Biochemist: What are we binding here, and with what?

Structural biologist: The target is a coil-containing protein from an unclassified member of the Caudoviricetes, the tailed phages, and the sequence may be only one domain of it. The binder is a nanobody of 124 residues, numbered sequentially along the chain rather than by an antibody scheme. Every structure and every outcome we discuss is a model's computed view of the interface; nothing has been measured at the bench.

Biochemist: Then these are the two chains we start from.
Target: MSNITIKEEFLAGTSFKAAITEARDLSRRMSVAYVEFQFNGVTCNIGQDADLFLAEEDYRDGATRITYA
Starting nanobody: QVQLQESGGGLVQAGGSLRLSCAASGRTLSNYDVGWFRQAPGKEREFVATVLSSLGSVVYADFVKGRFTLSRDNAKNMVYLQMNSLKPEDTAVYYCGAIDPTLNPIRSENYEYWGQGTQVTVSS

Computed backbone of the complex, before any changes:
């Protein structure tokens, strides 16, 4: 497994749910610990087994950084 | 079968910009992830960026650091790599490739189709 954090950029209009789902799937495809992206000013790091429900709750609750593995 | 053709390479001064294009024919790129790799003399082919077929998002290599932008135009069957703030170390032959979207896009051996390459030379 690579120690590299991979940075992903999403098109405008992508929903938060779609972004975190894609990032988790991508982290699995690439066998990396995290895929990192910015979403409306929120820094997200999403790993292969990330709890997407908790990530969505954190986003709704105004978190500025969201990290789940 | 997918046929890929890169264009837009050339000579540019450090700090300059170039826009590379990857044109596909034979089959649409819409079901492929499309990536750019580069290869300098005596070095292995290095991952630059890939645009994903699912959401159109882009994965960048760390050395890009916001200097390059990859975009896809499915209607034209084209992929573009906008390269800004170019440095002499960006000098290489740039290749576009197409890969099954289930495979790891940073591994060059996973790419099924490749173009012939376009030379980018950045002078100091």
């Amino acid at each position: 497994m690579s120690n590299i954090t991979i940075k992903e950029e999403f098109l405008a209009g992508t929903s938060f749910k779609a972004a975190i789902t894609e990032a988790r799937d991508l982290s699995r495809r690439m066998s990396v610990a995290y895929v990192e992206f910015q979403f409306n000013g929120v820094t997200c790091n999403i790993g292969q087994d990330a709890d997407l429900f908790l990530a969505e709750e954190d986003y709704r609750d105004g978190a500025t950084r969201i990290t789940y593995a | 079968q997918v046929q890929l053709q890169e264009s837009g390479g050339g000579l540019v001064q450090a700090g300059g910009s170039l826009r590379l294009s990857c044109a596909a024919s034979g089959r649409t790129l819409s079901n492929y992830d499309v990536g750019w790799f580069r290869q300098a003399p005596g070095k292995e082919r290095e991952f630059v960026a890939t645009v994903l077929s699912s959401l159109g998002s882009v994965v960048y290599a760390d050395f890009v650091k916001g200097r390059f932008t990859l975009s896809r135009d499915n209607a034209k069957n084209m992929v573009y790599l906008q390269m800004n703030s170019l440095k002499p170390e960006d000098t290489a032959v740039y290749y576009c490739g197409a890969i099954d979207p289930t495979l790891n896009p940073i591994r060059s051996e996973n790419y099924e189709y490749w173009g012939q390459g376009t030379q980018v030379t950045v002078s100091s």
Where do they meet?

Structural biologist: On the target, the site combines a strand (Thr5 to Glu9), the loop after it (Phe10, Leu11, Thr14) and a helical face with Ala18, Glu22, Leu26, Arg29 and Met30. In the starting model, the nanobody's CDR2 runs along the strand and reaches Glu22 and Leu26, while CDR3 covers Arg29 and Met30. Asp33 in CDR1 adds a salt bridge with the target's Arg29.

Biochemist: Let's begin in CDR3, where the binder's Ile106 rests against the target's Met30. Does Ile106 to Leu reduce the nanobody's affinity for the target?

Structural biologist: No, it is predicted to raise it, so Leu106 joins the working design. The listed contact is the same before and after: a greasy side chain against Met30. Leucine is as hydrophobic as isoleucine but differently branched, so a better fit is possible, though the contacts don't show one.

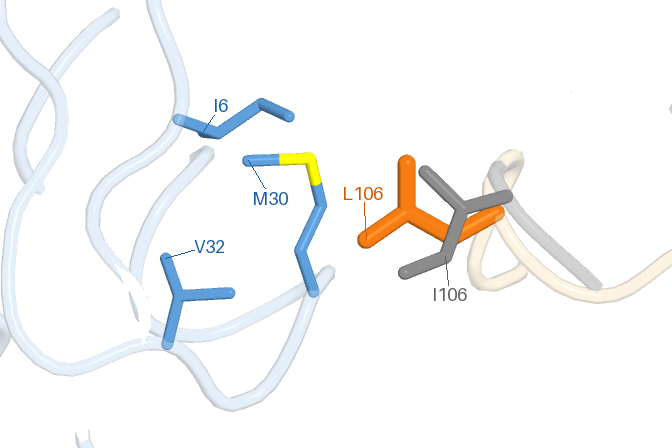
Ile106 to Leu, with the old side chain in gray, the new one in orange and the target's Ile6, Met30 and Val32 in blue. Each close-up shows one of several predicted models, with close polar atoms joined by dashes; the text follows the consensus of the predictions, so the two can differ.

Biochemist: Next is Leu103, also in CDR3, whose backbone hydrogen-bonds to the target's Arg29. Does Leu103 to Pro compromise binding relative to the working design?

Structural biologist: No, the prediction is an improvement, and Pro103 is carried forward. The backbone bond from position 103 to Arg29 remains, and the backbones of Asp100 and Thr102 now bond to Arg29 as well. Proline's stiffness may help hold the loop in a shape that suits this.

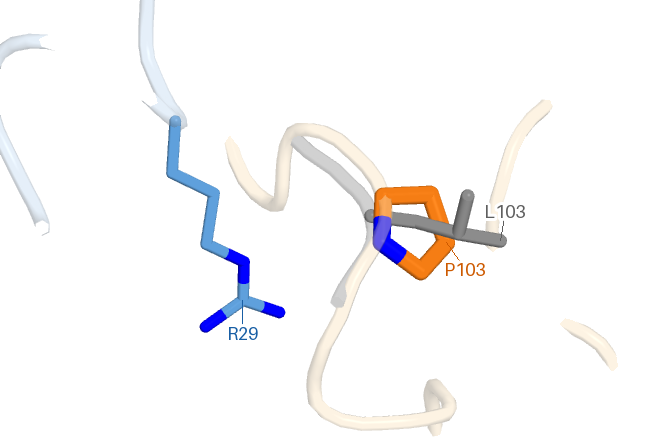
Leu103 to Pro, shown with the target's Arg29.

Biochemist: The binder's Asn104 uses its side chain to hydrogen-bond to the backbone of the target's Met30, and also lies against that residue. Should I prioritize Asn104 to Arg when choosing which binders to make?

Structural biologist: No, deprioritize it; predicted binding falls. Arg104 loses both contacts with Met30 and offers only a backbone hydrogen bond to Arg29. Elsewhere, Leu52 leaves Leu26, Ser57 loses its bond to Glu22 and Asp100 loses its bond to Arg29, while Leu106 gains contact with Arg29. Placing a positive charge near the target's own arginine is a likely part of the problem.

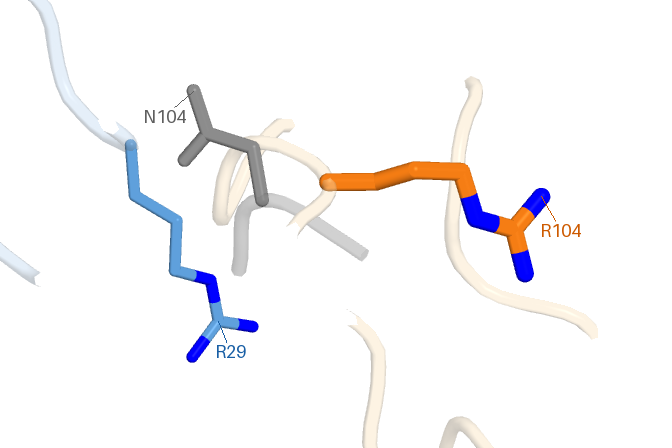
Asn104 to Arg, with the old binder laid onto the new pose, near the target's Arg29.

Biochemist: Ile99 sits at the start of CDR3 and makes only marginal contact with the target's Arg29. Does Ile99 to Pro leave binding intact?

Structural biologist: No, it is predicted to impair binding severely. Pro99 has no steady contact of its own, but the larger losses are next door: the backbone bonds from Asp100 and Pro101 to Arg29 vanish, as does Pro105's contact with Arg29. A rigid proline here probably disturbs the loop that follows.

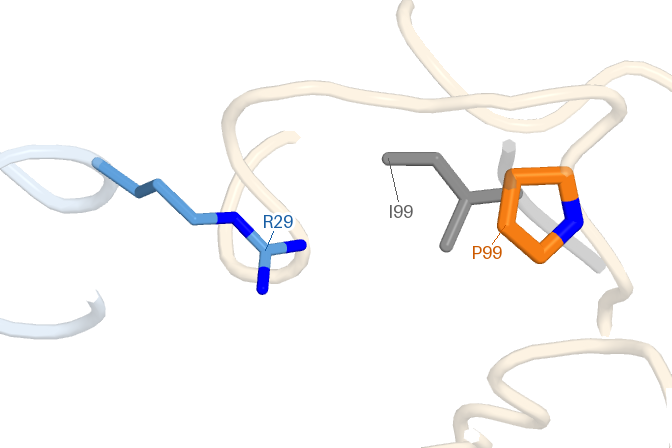
Ile99 to Pro, shown with the target's Arg29.

Biochemist: Pro105 lies against both Arg29 and Met30 of the target. How does the Pro105 to Tyr substitution alter the interaction between the two proteins?

Structural biologist: The interaction is greatly diminished, by prediction. Tyr105 still touches Met30 but no longer Arg29. The backbone bonds from Asp100 and Thr102 to Arg29 are lost, and so is Ser57's bond to Glu22. The larger aromatic ring may simply be too bulky for this spot.

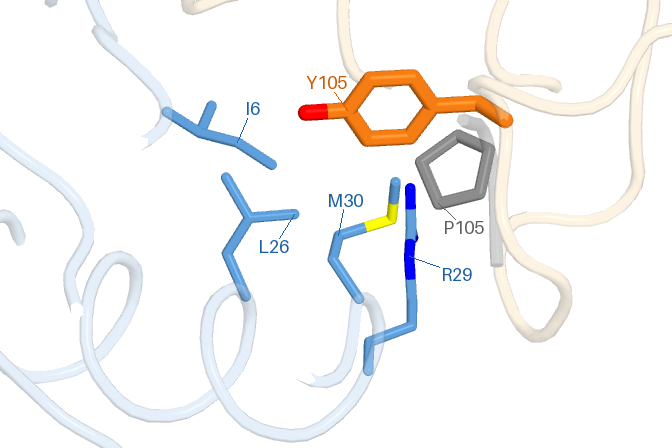
Pro105 to Tyr, shown with the target's Ile6, Leu26, Arg29 and Met30.

Biochemist: Let's move to CDR2, where the binder's Leu52 sits against the target's Leu26. Might the Leu52 to Pro variant be expected to bind the target more poorly?

Structural biologist: Yes, much poorer binding is expected. Pro52 keeps the contact with Leu26, so the visible damage lies nearby: Ser54 loses its hydrogen bond to Glu22, and Leu55 comes away from Phe10 and Ala18. Val59 gains contact with Met30, without making up the difference. Proline's rigidity could well be disturbing CDR2.

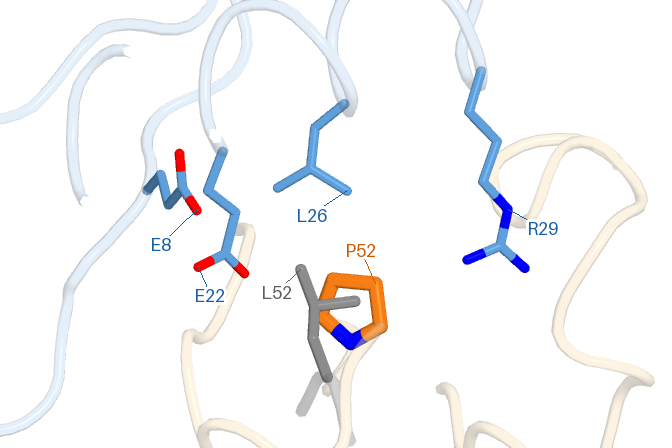
Leu52 to Pro, shown with the target's Glu8, Glu22, Leu26 and Arg29.

Biochemist: Does a charge at the same position, Leu52 to Glu, reduce the nanobody's affinity for the target?

Structural biologist: Yes, the model predicts a large reduction. Glu52 still touches Leu26 and even forms a salt bridge with Arg29, but it also brings a negative charge close to the target's Glu22. Ser54's bond to Glu22 and Leu55's contact with Phe10 both disappear, while Val59 gains Met30. Repulsion between the two glutamates is a reasonable explanation.

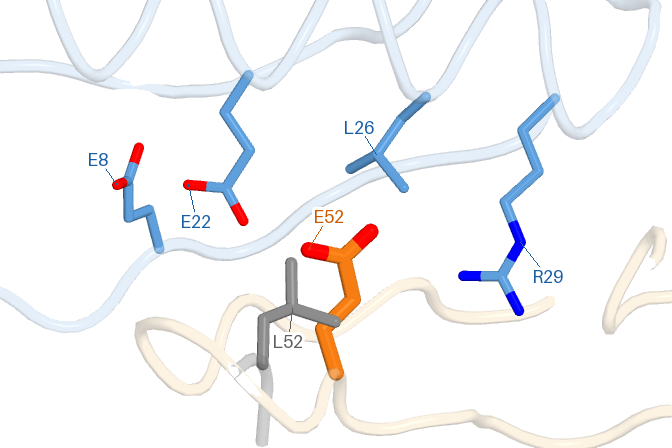
Leu52 to Glu, shown with the target's Glu8, Glu22, Leu26 and Arg29.

Biochemist: And an aromatic there? Does Leu52 to Tyr compromise binding relative to the working design?

Structural biologist: Yes, it compromises it badly, according to the prediction. The model cannot place this variant with confidence, so there are no new contacts to interpret. Tyrosine is bulkier and more polar than leucine, and either property might be unwelcome beside Leu26.

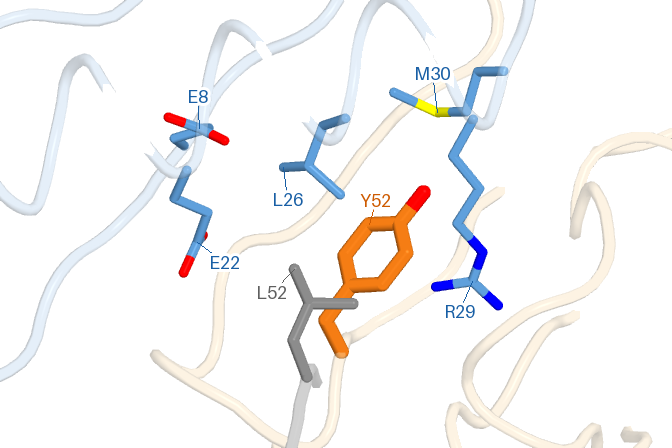
Leu52 to Tyr, shown with the target's Glu8, Glu22, Leu26, Arg29 and Met30.

Biochemist: The binder's Val58 pairs backbone to backbone with the target's Glu9. Should I prioritize Val58 to Asp when choosing which binders to make?

Structural biologist: No, deprioritize it; binding is predicted to fall. The backbone pairing with Glu9 survives, but Ser54 loses its bond to Glu22, and Leu55 trades Phe10 and Ala18 for Leu26. The new negative charge sits in an area already rich in target glutamates, which probably counts against it.

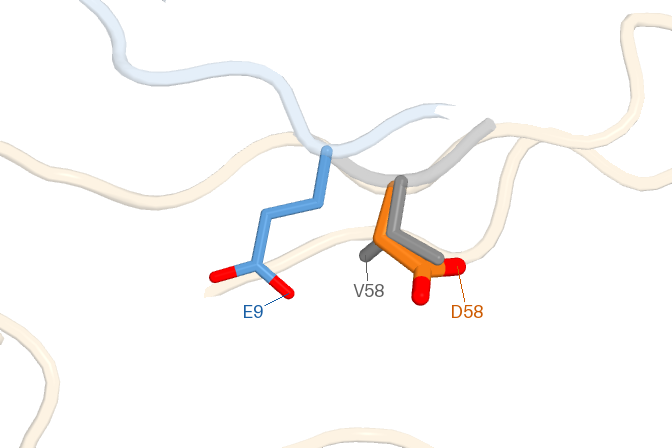
Val58 to Asp, shown with the target's Glu9.

Biochemist: Gly56, in the same loop, makes only slight contact with the target's Leu11. Does Gly56 to Pro leave binding intact?

Structural biologist: No, binding is predicted to be strongly impaired. Pro56 makes only slight contact too, now with Glu9. Ser54 loses its bond to Glu22 and Leu55 leaves Ala18, while Val59 picks up Met30. Glycine is the most flexible residue and proline the stiffest, so the loop may no longer adopt the shape it needs.

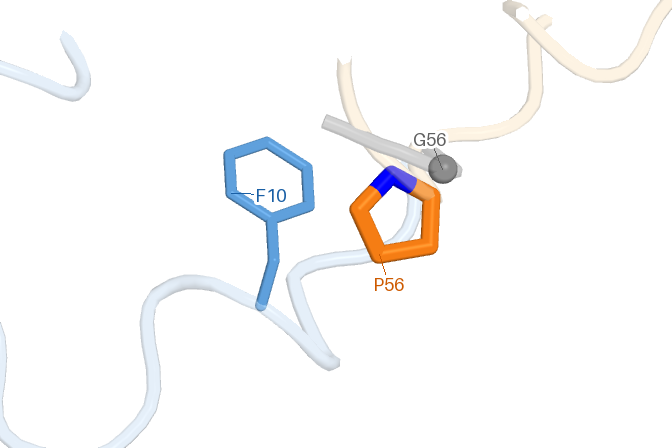
Gly56 to Pro, with the old binder laid onto the new pose, near the target's Phe10.

Biochemist: Ser57 hydrogen-bonds to both Glu8 and Glu22 of the target, and touches Glu8 and Phe10. How does the Ser57 to Arg substitution alter the interaction?

Structural biologist: The interaction is predicted to be much diminished, even though Arg57 forms a salt bridge with Glu22 and reaches Ile6 and Phe10. The whole pose shifts. Ser54 loses Glu22, Leu55 loses Phe10 and Ala18, and Val59 and Tyr60 settle into new contacts along the strand and at Met30. Arginine is far larger than serine, so making room for it may cost more than the salt bridge returns.

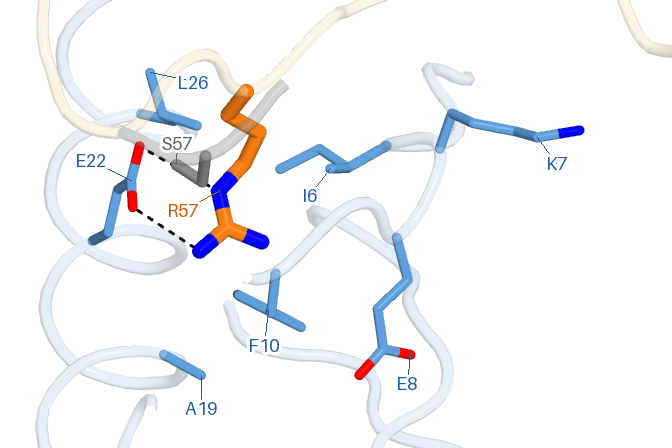
Ser57 to Arg, shown with the target's Ile6, Lys7, Glu8, Phe10, Ala19, Glu22 and Leu26.

Biochemist: Ser54 also hydrogen-bonds to the target's Glu22. Might the Ser54 to Asp variant be expected to bind more poorly?

Structural biologist: Yes, poorer binding is expected. The hydrogen bond is gone, and a negative aspartate now faces the negative Glu22. Like charges repel, and no other contact is reported to change, so that is the likely reason.

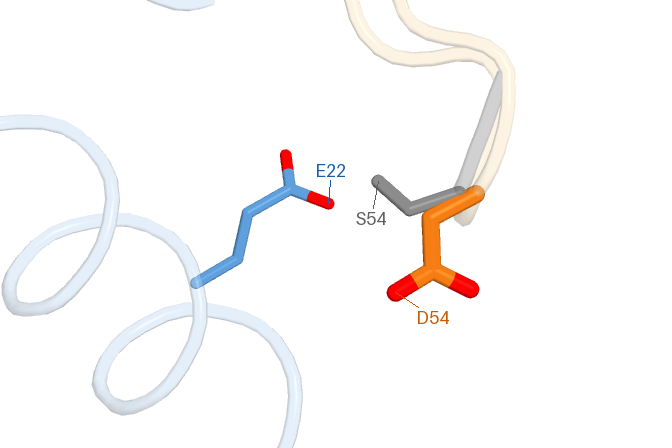
Ser54 to Asp, shown with the target's Glu22.

Biochemist: Back in CDR3, Thr102 bonds to the target's Arg29 through its backbone. Does Thr102 to Arg reduce the nanobody's affinity for the target?

Structural biologist: No, the prediction leaves it about where it was, so the working design keeps Thr102. Arg102 makes the same backbone bond to Arg29. Since the listed contact doesn't involve the side chain, swapping that side chain plausibly matters little.

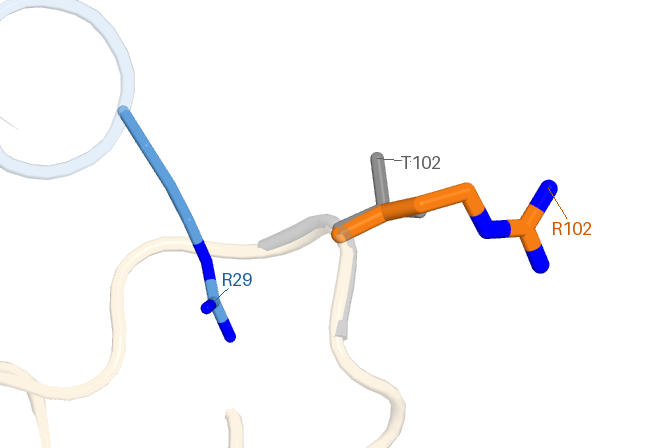
Thr102 to Arg, shown with the target's Arg29.

Biochemist: Let me return to Ser57 with a side chain closer to its own size. Does Ser57 to Val compromise binding relative to the working design?

Structural biologist: Yes, severely, by prediction. Val57 still touches Glu8, but the hydrogen bonds to Glu8 and Glu22 are gone, along with the contact with Phe10. Val59 gains Met30. Valine has no polar group to offer two glutamates, which probably explains much of the loss.

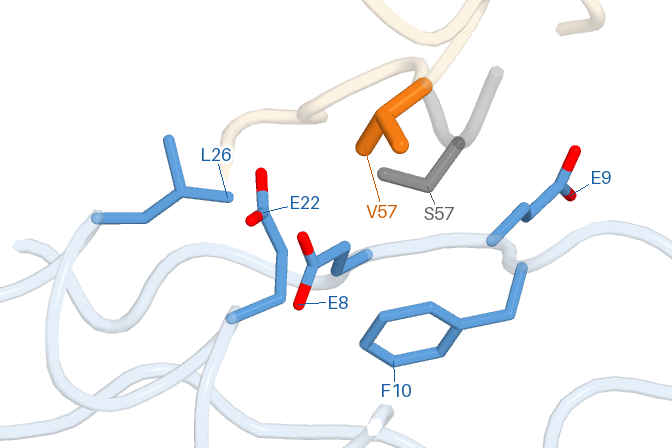
Ser57 to Val, shown with the target's Glu8, Glu9, Phe10, Glu22 and Leu26.

Biochemist: Position 105 again, where proline lies against Arg29 and Met30. Should I prioritize Pro105 to Arg when choosing which binders to make?

Structural biologist: No, deprioritize it; predicted binding falls sharply. The model has no reliable placement for this variant, so its contacts can't be read. Arginine is both larger than proline and positively charged, a poor prospect next to the target's Arg29.

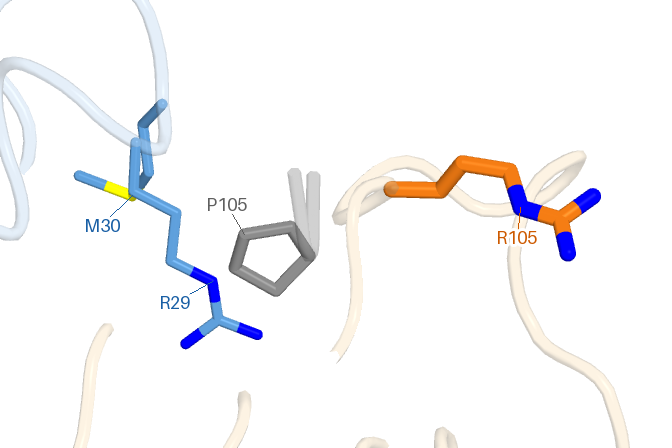
Pro105 to Arg, with the variant laid onto the earlier design's pose, near the target's Arg29 and Met30.

Biochemist: And Asn104, with its side-chain bond to the backbone of Met30? Does Asn104 to Trp leave binding intact?

Structural biologist: No, it is predicted to impair binding. Trp104 gives up Met30 and keeps only a backbone bond to Arg29. Asp100 and Pro101 lose their backbone bonds to Arg29, and Leu52 loses Leu26, while Leu106 gains Arg29. Tryptophan is much bulkier than asparagine and less suited to polar contact, so the loop may have had to move.

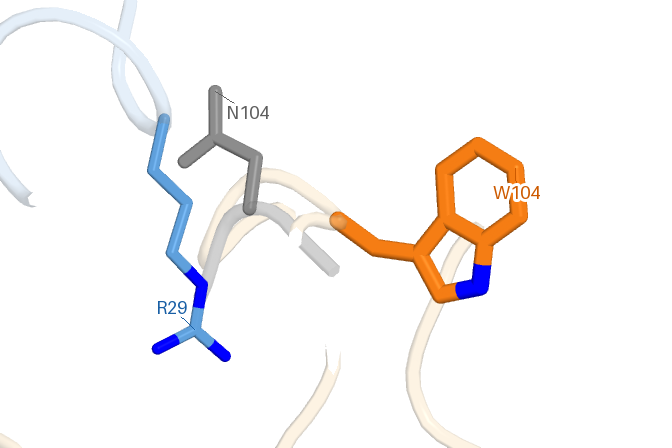
Asn104 to Trp, with the old binder laid onto the new pose, near the target's Arg29.

Biochemist: The binder's Val59 lies against Ile6, Glu8 and Leu26 of the target. How does the Val59 to Asp substitution alter the interaction?

Structural biologist: The interaction is predicted to be greatly diminished, and the model can't settle on a pose. Aspartate puts a negative charge where valine met two greasy residues and a glutamate, an unfavorable exchange on both counts.

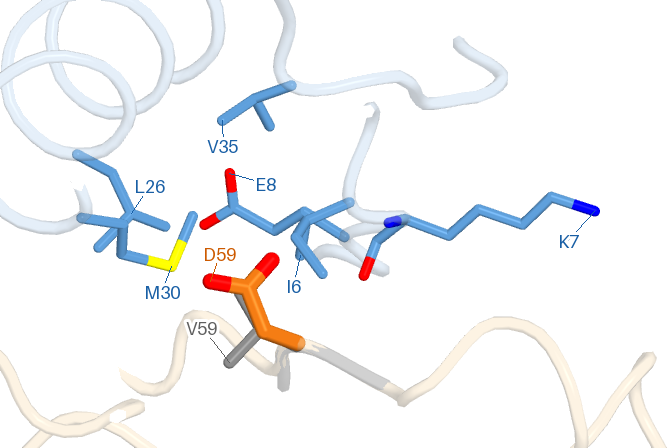
Val59 to Asp, with the variant laid onto the earlier design's pose, near the target's Ile6, Lys7, Glu8, Leu26, Met30 and Val35.

Biochemist: Leu55 reaches Phe10, Ala18 and Glu22 of the target. Might the Leu55 to Ala variant be expected to bind more poorly?

Structural biologist: Yes, poorer binding is expected. Ala55 only grazes Leu11 and Glu22, and Ser54 loses its bond to Glu22 as well. Alanine is probably too small to fill the space leucine occupied.

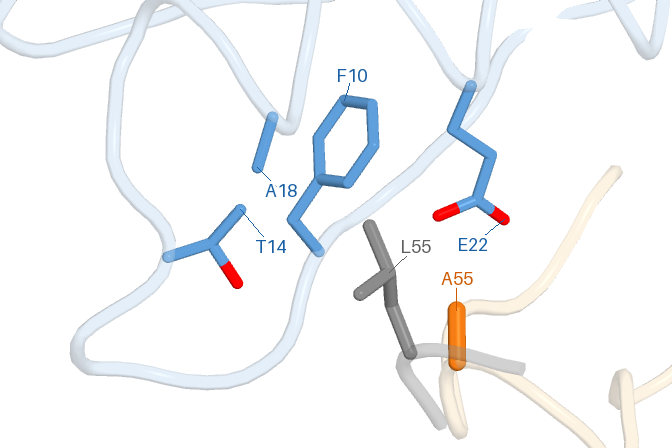
Leu55 to Ala, shown with the target's Phe10, Thr14, Ala18 and Glu22.

Biochemist: Pro101 bonds to the target's Arg29 through its backbone. Does Pro101 to Trp reduce the nanobody's affinity for the target?

Structural biologist: No, it is predicted to raise it, and Trp101 enters the working design. The backbone bond is replaced by the tryptophan side chain lying against Arg29. Asn104's side chain now bonds to the backbone of Arg29 instead of Met30, and Pro105 gains Leu26. Asp33's salt bridge and Asp100's backbone bond to Arg29 are lost. A large aromatic surface can suit an arginine, which may outweigh those losses.

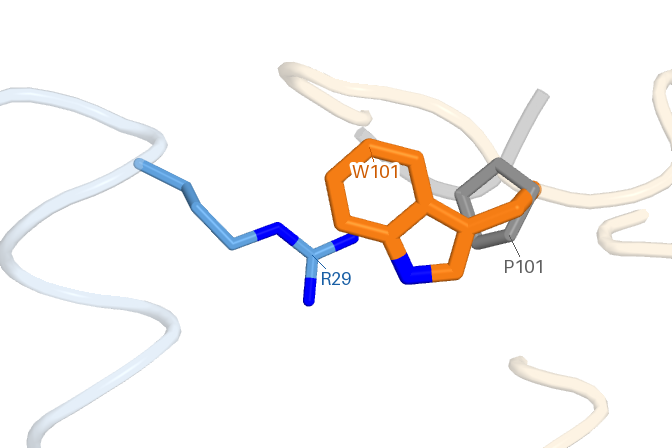
Pro101 to Trp, shown with the target's Arg29.

Biochemist: So where does that leave us?

Structural biologist: The best design overall carries Ile106 to Leu, Leu103 to Pro and Pro101 to Trp. It is predicted to bind far better than the starting nanobody, with a confidently modelled interface.
Final nanobody: QVQLQESGGGLVQAGGSLRLSCAASGRTLSNYDVGWFRQAPGKEREFVATVLSSLGSVVYADFVKGRFTLSRDNAKNMVYLQMNSLKPEDTAVYYCGAIDWTPNPLRSENYEYWGQGTQVTVSS

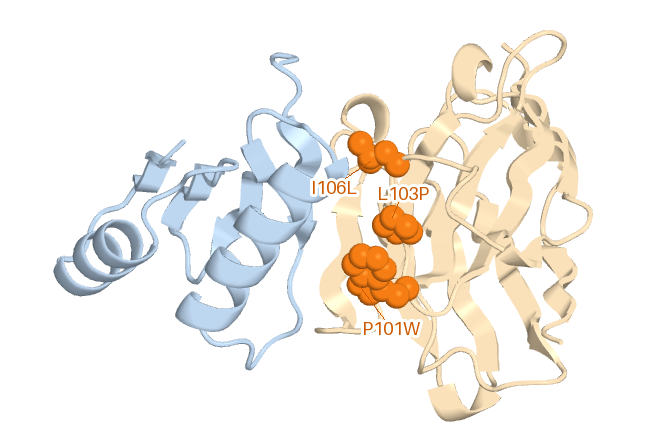
The whole final complex, with the target in pale blue, the binder in pale orange and the side chains that differ from the start as orange spheres.

Biochemist: What does this target want from a binder, then?

Structural biologist: In CDR2, the predictions favor leucine at 52 and 55, against Leu26 and against Phe10 and Ala18. They favor a small polar serine at 54 and 57, bonding to Glu22 and, from 57, to Glu8. Valine suits 59, beside Ile6, and 58 should stay uncharged while its backbone pairs with Glu9. Gly56 is best not replaced by proline.

Biochemist: And CDR3?

Structural biologist: There they favor tryptophan at 101 against Arg29, proline at 103, asparagine at 104 for its side-chain hydrogen bond, compact proline at 105, and leucine at 106 against Met30. Position 102 tolerates arginine, since its backbone makes the contact. Proline is no general remedy: it helps at 103 but hurts at 99, 52 and 56.

Biochemist: What should I avoid?

Structural biologist: Above all, negative charge facing the target's Glu8, Glu9 and Glu22; aspartate or glutamate fares poorly at all four CDR2 positions where it appears. Be wary of bulk at 52, 57, 104 and 105, and of arginine near Arg29 at 104 and 105, though size and charge can't be separated there. And don't trust a new salt bridge by itself: Glu52 and Arg57 each gain one, and both are predicted to bind far worse.